# Mutating an antibody Fv against beta-microseminoprotein

A lysine, the only basic side chain in the site, sits on a strand of beta-microseminoprotein from the baboon Papio anubis. The rest of the site spans several cysteine-bearing strands and both ends of the chain.

Target sequence: SCSFMPNERFPGDSTRECTDLKGNKHPINSKWQTDNCEACTCYETEIICCTLIATPVGYDKNKCQRIFKKEECKYIVVEKKNPKKTCPIDQWIL

Starting Fv: VH: QVQLQESGPGLVKPSQTLSLTCSFSGFSLSTGGSGVGWIRQPSGKGLEWLAHIFYWANKFYNPSLKSRLTISKDTSKNQVSLKITSVTAADTAVYFCAHRDIGPQAFAYWGQGTLVTVSS VL: DIQMTQSTSSLSASVGDRVTITCRASQSVSRYLNWYQQKPGKAVKLLIYYASRLQSGVPSRFSGSGSGTDYTLTISSLQQEDFATYFCQQKYRLLLTFGQGTKLEIK

Folding the sequences together gives this model.
């Protein structure tokens, strides 16, 4: 999923950049990551932030569990009885 | 300027492994928000997504082809590779690599494609 | 799997015409739908993402609309360089799927 924020610039502003919600400046066409596992892109008229997380939904929910790995911004799906063993996944929601 | 170029063998015999390389510039797989995907188009037919890979080495495959596909990256060389095992005539197609831009979540920039023919 | 259907495989129009190309998904894709242009001998171009957002460098005569299962690409005043095949593509879930394409021929 993605969010779309206006890149509003003041009259006379000659810099070609975006300002994010924390006040950080980003050049046009640059990309950055947020603490919420999003990748953001600065465009002329907007900032687009999209999740880096693909959510597994196609797996055996009786034998397996989904675990979030924050440092890698991803889920893994492992056996409940043996968390070192991965499970097959055949569907993700983006 | 984002640019991608496919390279491949041109001709492959049935049952062999097809190896493709995507060389790119203008972006890096060492930062989030960028990925590379592979799409193919058989002659006179539609586009079929094969696989894509992102910065965190997250790999996704077309489930109907997953047992035959391997995608990998070499971040230092700005290259992504795709291997397809046990090829048949059904694998004859133009193969494209494309930059998957997480901002629009689309294949924003494509290579020109490379034709691979599987023939005896 | 989500099937994407472009019911018209070929369409003829004249320079200056308003052209609409349609795409239907077998289930809702929640506006996670992209449009691409393919010309012979050239790299595929992204035109529209998220149903209606215009990719950088794409002329403003291109626009997209739709929601749920039904989506359209519109060219408001057809130009000579718009002769191409147009594909829709959903990215709501994996497997990523494309429509079969609509070839636009200019009279």
């Amino acid at each position: 999923s993605c969010s779309f924020m206006p890149n509003e610039r003041f009259p006379g502003d000659s810099t070609r950049e975006c300002t994010d919600l924390k006040g950080n400046k980003h050049p046009i066409n640059s990309k950055w990551q947020t603490d919420n596992c999003e990748a953001c892109t600065c465009y002329e008229t907007e900032i687009i932030c999209c999740t880096l997380i693909a959510t597994p939904v196609g797996y055996d929910k009786n034998k397996c569990q989904r675990i979030f790995k924050k440092e890698e911004c991803k889920y893994i799906v492992v056996e409940k009885k043996n968390p070192k063993k991965t499970c097959p996944i055949d569907q993700w929601i983006l | 300027q984002v640019q991608l170029q496919e390279s491949g063998p041109g001709l492959v015999k049935p049952s062999q492994t097809l190896s493709l390389t995507c060389s790119f510039s203008g972006f890096s797989l060492s930062t989030g928000g960028s990925g590379v995907g592979w799409i193919r188009q058989p002659s006179g037919k539609g586009l079929e997504w094969l696989a894509h890979i992102f910065y965190w080495a997250n790999k996704f495959y077309n489930p109907s082809l997953k047992s035959r596909l391997t995608i990998s990256k070499d971040t230092s060389k700005n290259q992504v590779s795709l291997k397809i095992t046990s090829v048949t005539a059904a694998d004859t197609a133009v193969y494209f690599c494309a930059h998957r831009d997480i901002g629009p979540q689309a294949f924003a920039y494509w290579g020109q494609g490379t034709l691979v023919t599987v023939s005896s | 799997d989500i099937q994407m259907t472009q019911s018209t495989s070929s369409l003829s129009a004249s320079v200056g015409d308003r052209v609409t190309i349609t795409c239907r998904a077998s289930q809702s894709v929640s506006r996670y739908l992209n449009w691409y242009q393919q010309k012979p001998g050239k790299a595929v171009k992204l035109l529209i993402y998220y149903a209606s957002r215009l990719q950088s460098g794409v002329p403003s005569r291109f626009s997209g609309s739709g929601s749920g299962t039904d989506y359209t690409l519109t060219i408001s005043s057809l130009q000579q360089e718009d002769f191409a095949t147009y594909f829709c593509q959903q990215k709501y879930r994996l497997l990523l799927t494309f429509g079969q394409g609509t070839k636009l021929e200019i009279k």

Every structure and binding outcome here is computed, and nothing is measured. Numbering is sequential along each chain. Antibody residues carry VH or VL, and all others belong to the target. Each variant is made from the best design so far, the template, and compared with it.

Initially, VH D101 forms a salt bridge with K31, and VL R53 forms one with E46. VH I102 rests against A39, C50 and L52, while VL L94 pairs its backbone with W92.

## Variant 1

VH T31->W + VH Y55->F + VH R100->W + VH G103->T is expected to help. The indole of VH W31 reaches K31 and A39, where threonine has no stable contact. VH T103 fits against C40, T41 and I48 and hydrogen-bonds to T41 and Y43, its methyl and hydroxyl plausibly suiting this partly polar patch. The other new residues make no lasting contact. All four mutations enter the template.

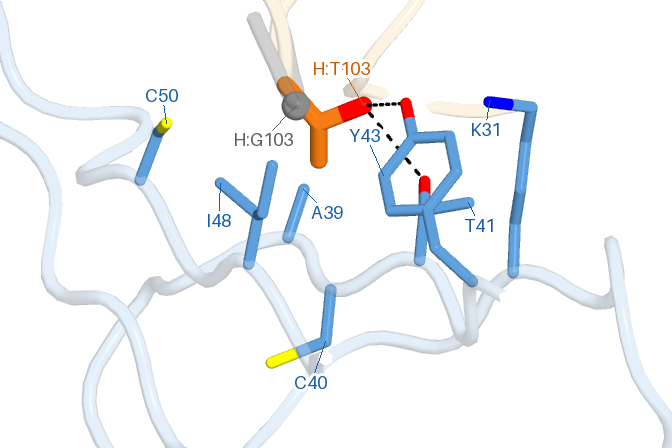
VH G103->T near T41, Y43 and I48, with the old side chain gray, the new one orange and target residues blue. The close-ups each come from a single predicted structure, whose polar contacts are dashed; a bond that most other predictions lack is treated as absent in the text.

## Variant 2

VH W31->T + VL R53->L + VL R93->T is expected to hurt badly. VL L53 keeps the contact with F4 but cannot form the E46 salt bridge, and VH T31 gives up K31 and A39. The Fv shifts, perhaps because both chains lose a hold.

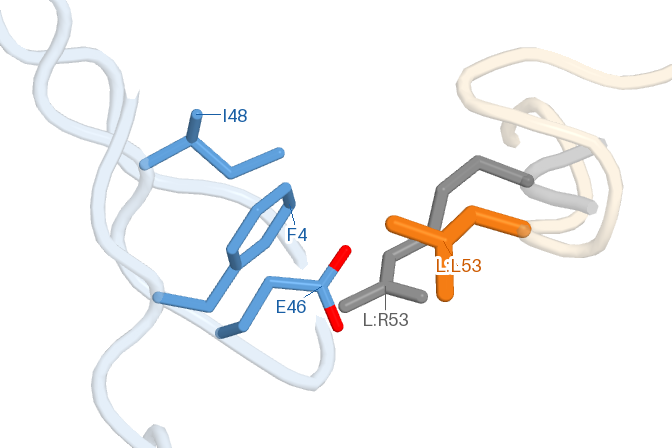
VL R53->L beside F4, E46 and I48.

## Variant 3

VH D101->G + VH T103->G + VL Y92->S + VL R93->S leaves predicted binding about level, and the template stays. The K31 salt bridge and the VH T103 hydrogen bonds disappear. In a shifted pose, VH W31 gains L52, VH F54 gains L94 and VH W56 gains K74, which may compensate.

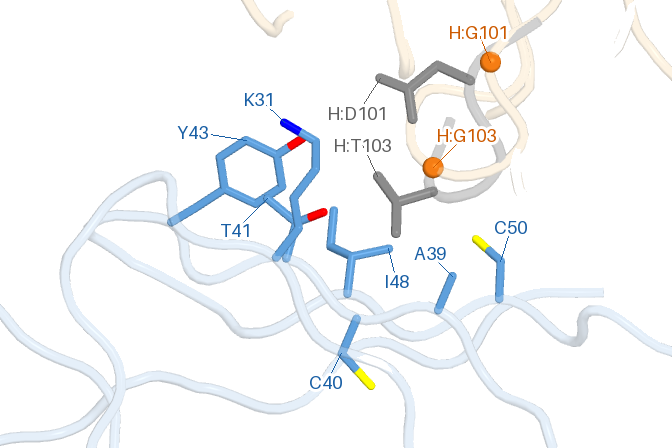
VH T103->G + VH D101->G, with K31, T41 and Y43.

## Variant 4

Together, VH W31->T + VH W56->D + VH Q105->G are expected to help. All three positions lose packing, so their own contacts do not explain the gain. Smaller side chains may let neighbors settle, since VH F55 and VH I102 now meet L52, and VH T103 meets A39. This variant becomes the template.

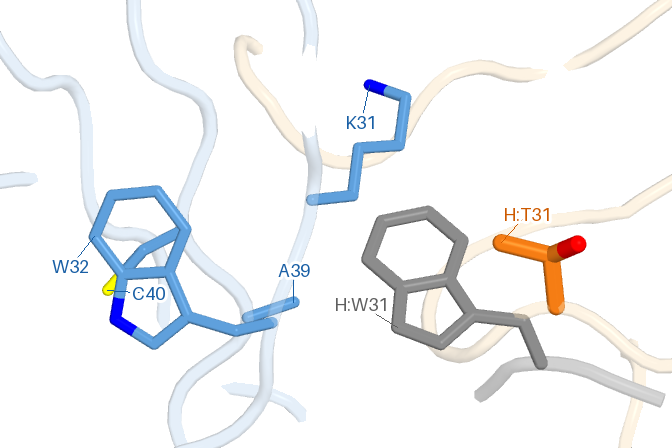
VH W31->T beside K31, W32 and A39.

## Variant 5

VH G32->S + VH T103->L + VH P104->A + VL R93->S is expected to hurt severely. No reliable pose emerges, so the new contacts are unknown. In the template, VH T103 hydrogen-bonds to T41, and VL R93 bonds to Q91 and lies against I93. Losing these side chains may contribute.

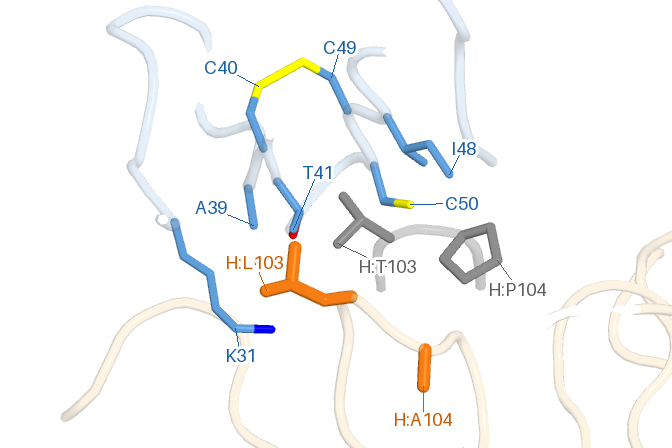
VH T103->L + VH P104->A, with T41, I48 and C50.

## Variant 6

With VH D101->L + VH P104->V + VL R93->S, the change is again expected to hurt greatly. The Fv cannot be placed with confidence. Leucine removes the charge that pairs with K31. As in variant 5, VL R93 and VH P104 are replaced; the proline only grazes the target but may shape CDR-H3.

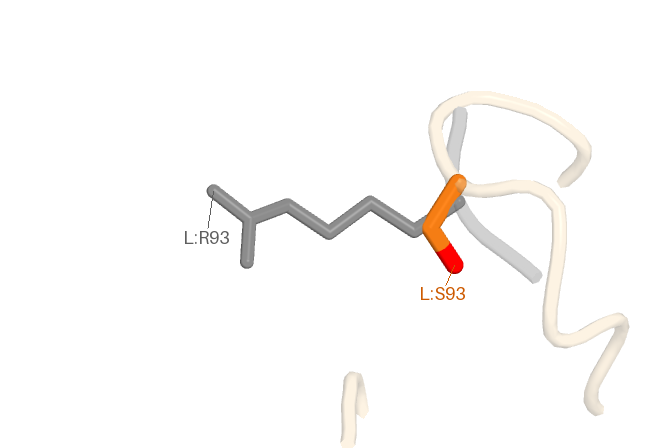
VL R93->S, with the old binder overlaid on the new pose and no target residue near enough to draw.

## Variant 7

VH T31->W + VH G105->Q + VL L94->G is expected to help and becomes the template. The restored VH W31 covers K31, W32 and A39 and now hydrogen-bonds to the W32 backbone, while VH Q105 regains C2. VL G94 gives up the pairing with W92. Removing that leucine may make room for VH F54 and VH F60, which reach the target's L94 as the pose shifts.

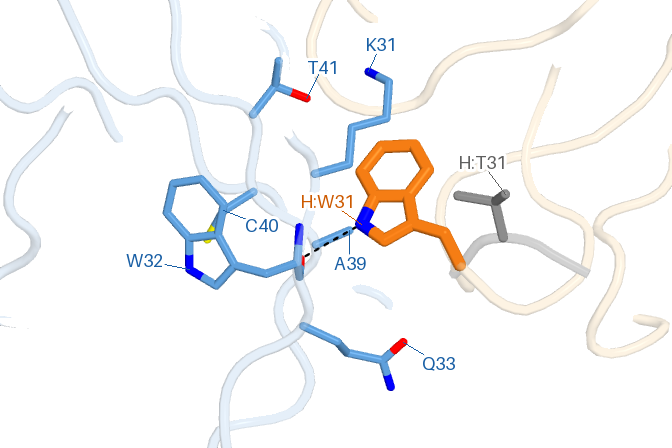
VH T31->W near K31, W32, Q33 and A39.

## Variant 8

The combination VH W31->Y + VH G32->F + VH G33->F + VH I102->W is expected to hurt sharply. VH F33 takes over the K31, W32 and A39 surface, and VH W102 bonds to the T51 backbone. However, the Fv moves, and the mutated CDR-H1 residues lose their hydrogen bonds to W32 and Q33. The added rings may crowd this loop.

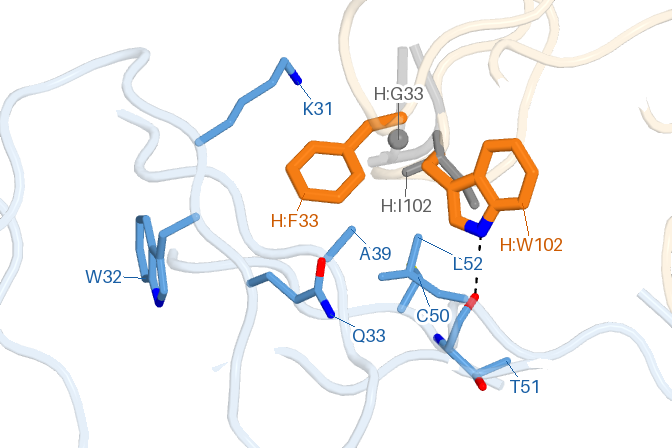
VH I102->W + VH G33->F, with K31, A39, T51 and L52.

## Variant 9

VH W31->T + VH N58->E + VH T103->L is expected to hurt. VH E58 gains A54 and W92, but the indole contacts vanish. VH L103 still packs, yet lacks a hydroxyl for T41 and Y43. Either loss could matter.

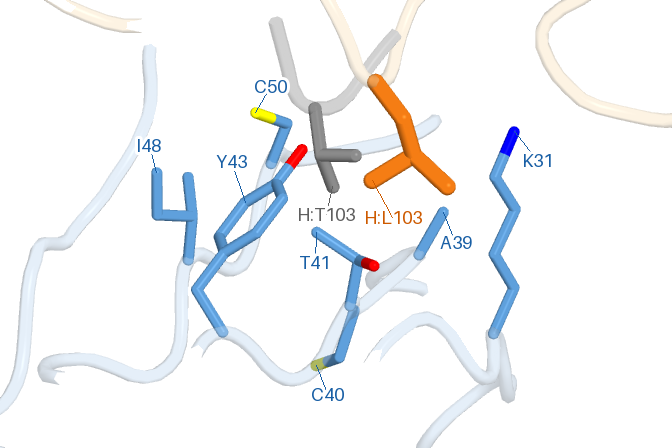
VH T103->L beside A39, T41 and Y43.

## Variant 10

Introducing VH W31->T + VH I102->S + VH T103->L + VL L95->P is also expected to hurt. The indole contacts and the bonds to T41 and Y43 go again, and VH S102 only brushes C50. VL P95 finds W92, but the altered pose lacks the K31 salt bridge, apparently a poor exchange.

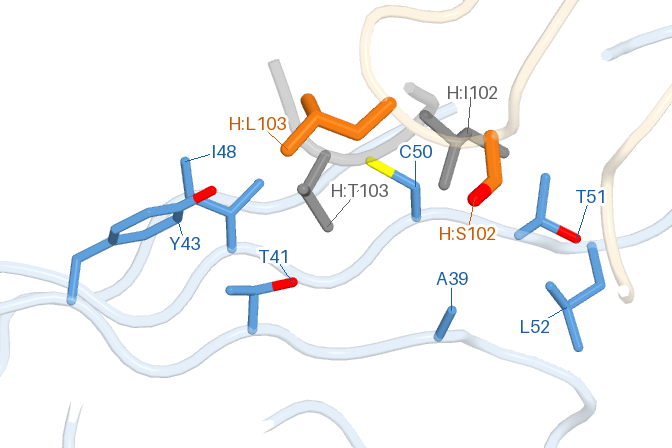
VH T103->L + VH I102->S, with T41, I48 and C50.

## Variant 11

VH G33->I + VH I102->T + VH P104->Y + VL R93->T is expected to hurt substantially. VH Y104 gains a hydrogen bond to Y43, but VH T102 trades C50 for A39, and VL T93 only skims I93. The pose changes and VH W31 loses its bond to W32, possibly reflecting reshaped loops.

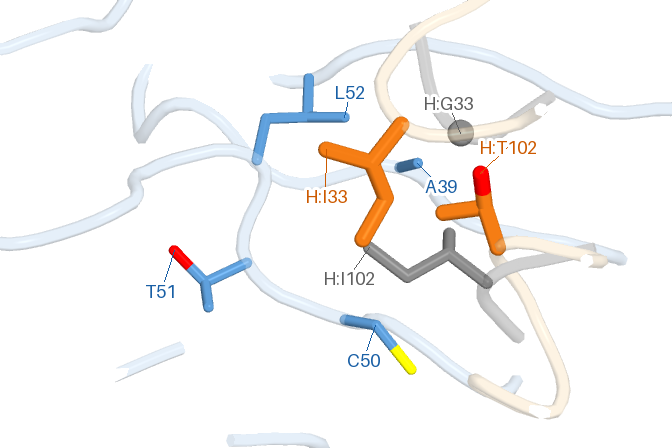
VH I102->T + VH G33->I near A39, C50 and L52.

## Variant 12

Combined, VH D101->Q + VL Y32->N + VL K91->W are expected to hurt heavily. Each removes a polar link. Neutral VH Q101 cannot form the K31 salt bridge, shorter VL N32 misses the C2 backbone, and VL W91 leans on L94 without bonding to its backbone. The new packing seems an inadequate substitute.

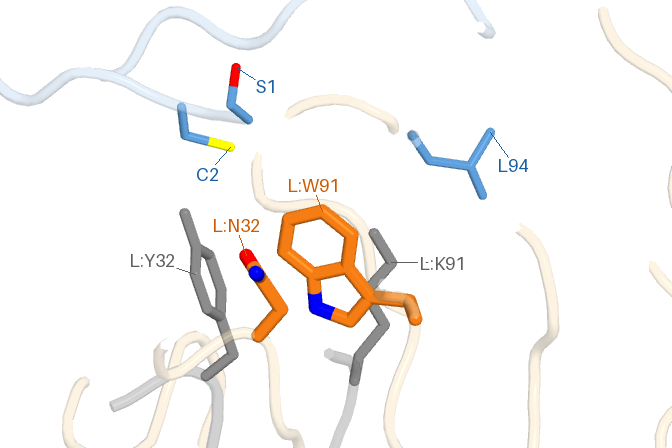
VL K91->W + VL Y32->N, with S1, C2 and L94.

## Variant 13

VH G33->D + VH F54->L + VL K91->G is expected to hurt, though with some doubt. VH D33 forms a new salt bridge with K31, but VH W31 loses A39 and its bond to W32, suggesting competition for one patch. VH L54 and VL G91 both release L94.

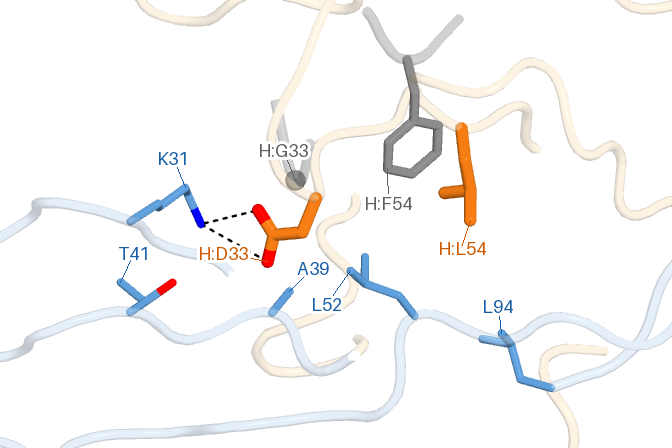
VH G33->D + VH F54->L, with K31, A39 and L94.

## Variant 14

VH G32->H + VH Q105->W + VL Y32->H is expected to hurt greatly. VH H32 engages W32 and Q33, and VH W105 spreads across both target termini, C50 and T51. The Fv shifts, VH W31 leaves W32 and A39, and VL H32 lacks the C2 backbone bond. The added bulk appears to displace existing contacts.

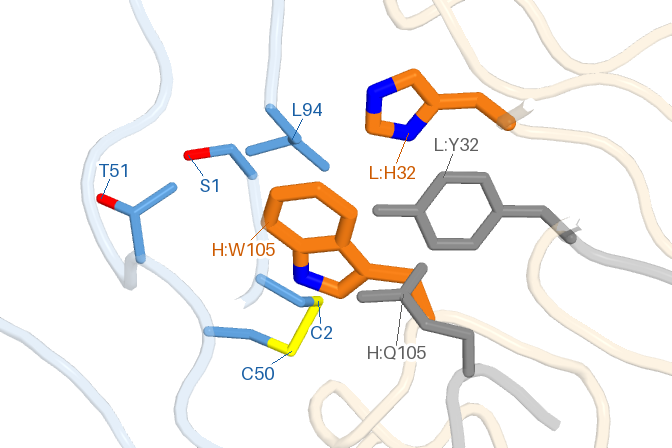
VH Q105->W + VL Y32->H near S1, C2, C50 and L94.

## The resulting design

Variant 7 is the best overall. It is predicted to bind far better than the starting Fv, with moderate confidence in its interface. It carries VH T31->W + VH Y55->F + VH W56->D + VH R100->W + VH G103->T + VL L94->G.

Final Fv: VH: QVQLQESGPGLVKPSQTLSLTCSFSGFSLSWGGSGVGWIRQPSGKGLEWLAHIFFDANKFYNPSLKSRLTISKDTSKNQVSLKITSVTAADTAVYFCAHWDITPQAFAYWGQGTLVTVSS VL: DIQMTQSTSSLSASVGDRVTITCRASQSVSRYLNWYQQKPGKAVKLLIYYASRLQSGVPSRFSGSGSGTDYTLTISSLQQEDFATYFCQQKYRGLLTFGQGTKLEIK

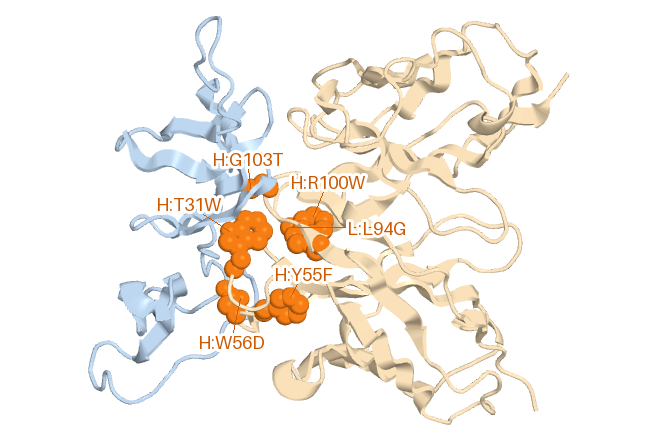
The final complex, with the target pale blue, the binder pale orange and side chains that differ from the start as orange spheres.

## What the target favors

No mutation is tested alone, so individual preferences are inferences. Along the strands, the predictions favor tryptophan at VH 31 against K31, W32 and A39, an acid at VH 101 for K31, an aliphatic side chain at VH 102 on C50, and threonine at VH 103 for T41 and Y43. These preferences depend on context: variant 4 improves without the tryptophan, and variant 3 holds level without the acid and threonine.

Around the target's termini, they favor VL R53 on F4 and E46, VL Y32 and VL K91 bonding to backbone, VL R93 along I93, and aromatic rings at VH 54 and VH 60 against L94. They disfavor combinations that enlarge VH G32 or VH G33, replace VH P104, or exchange several polar links for hydrophobic bulk.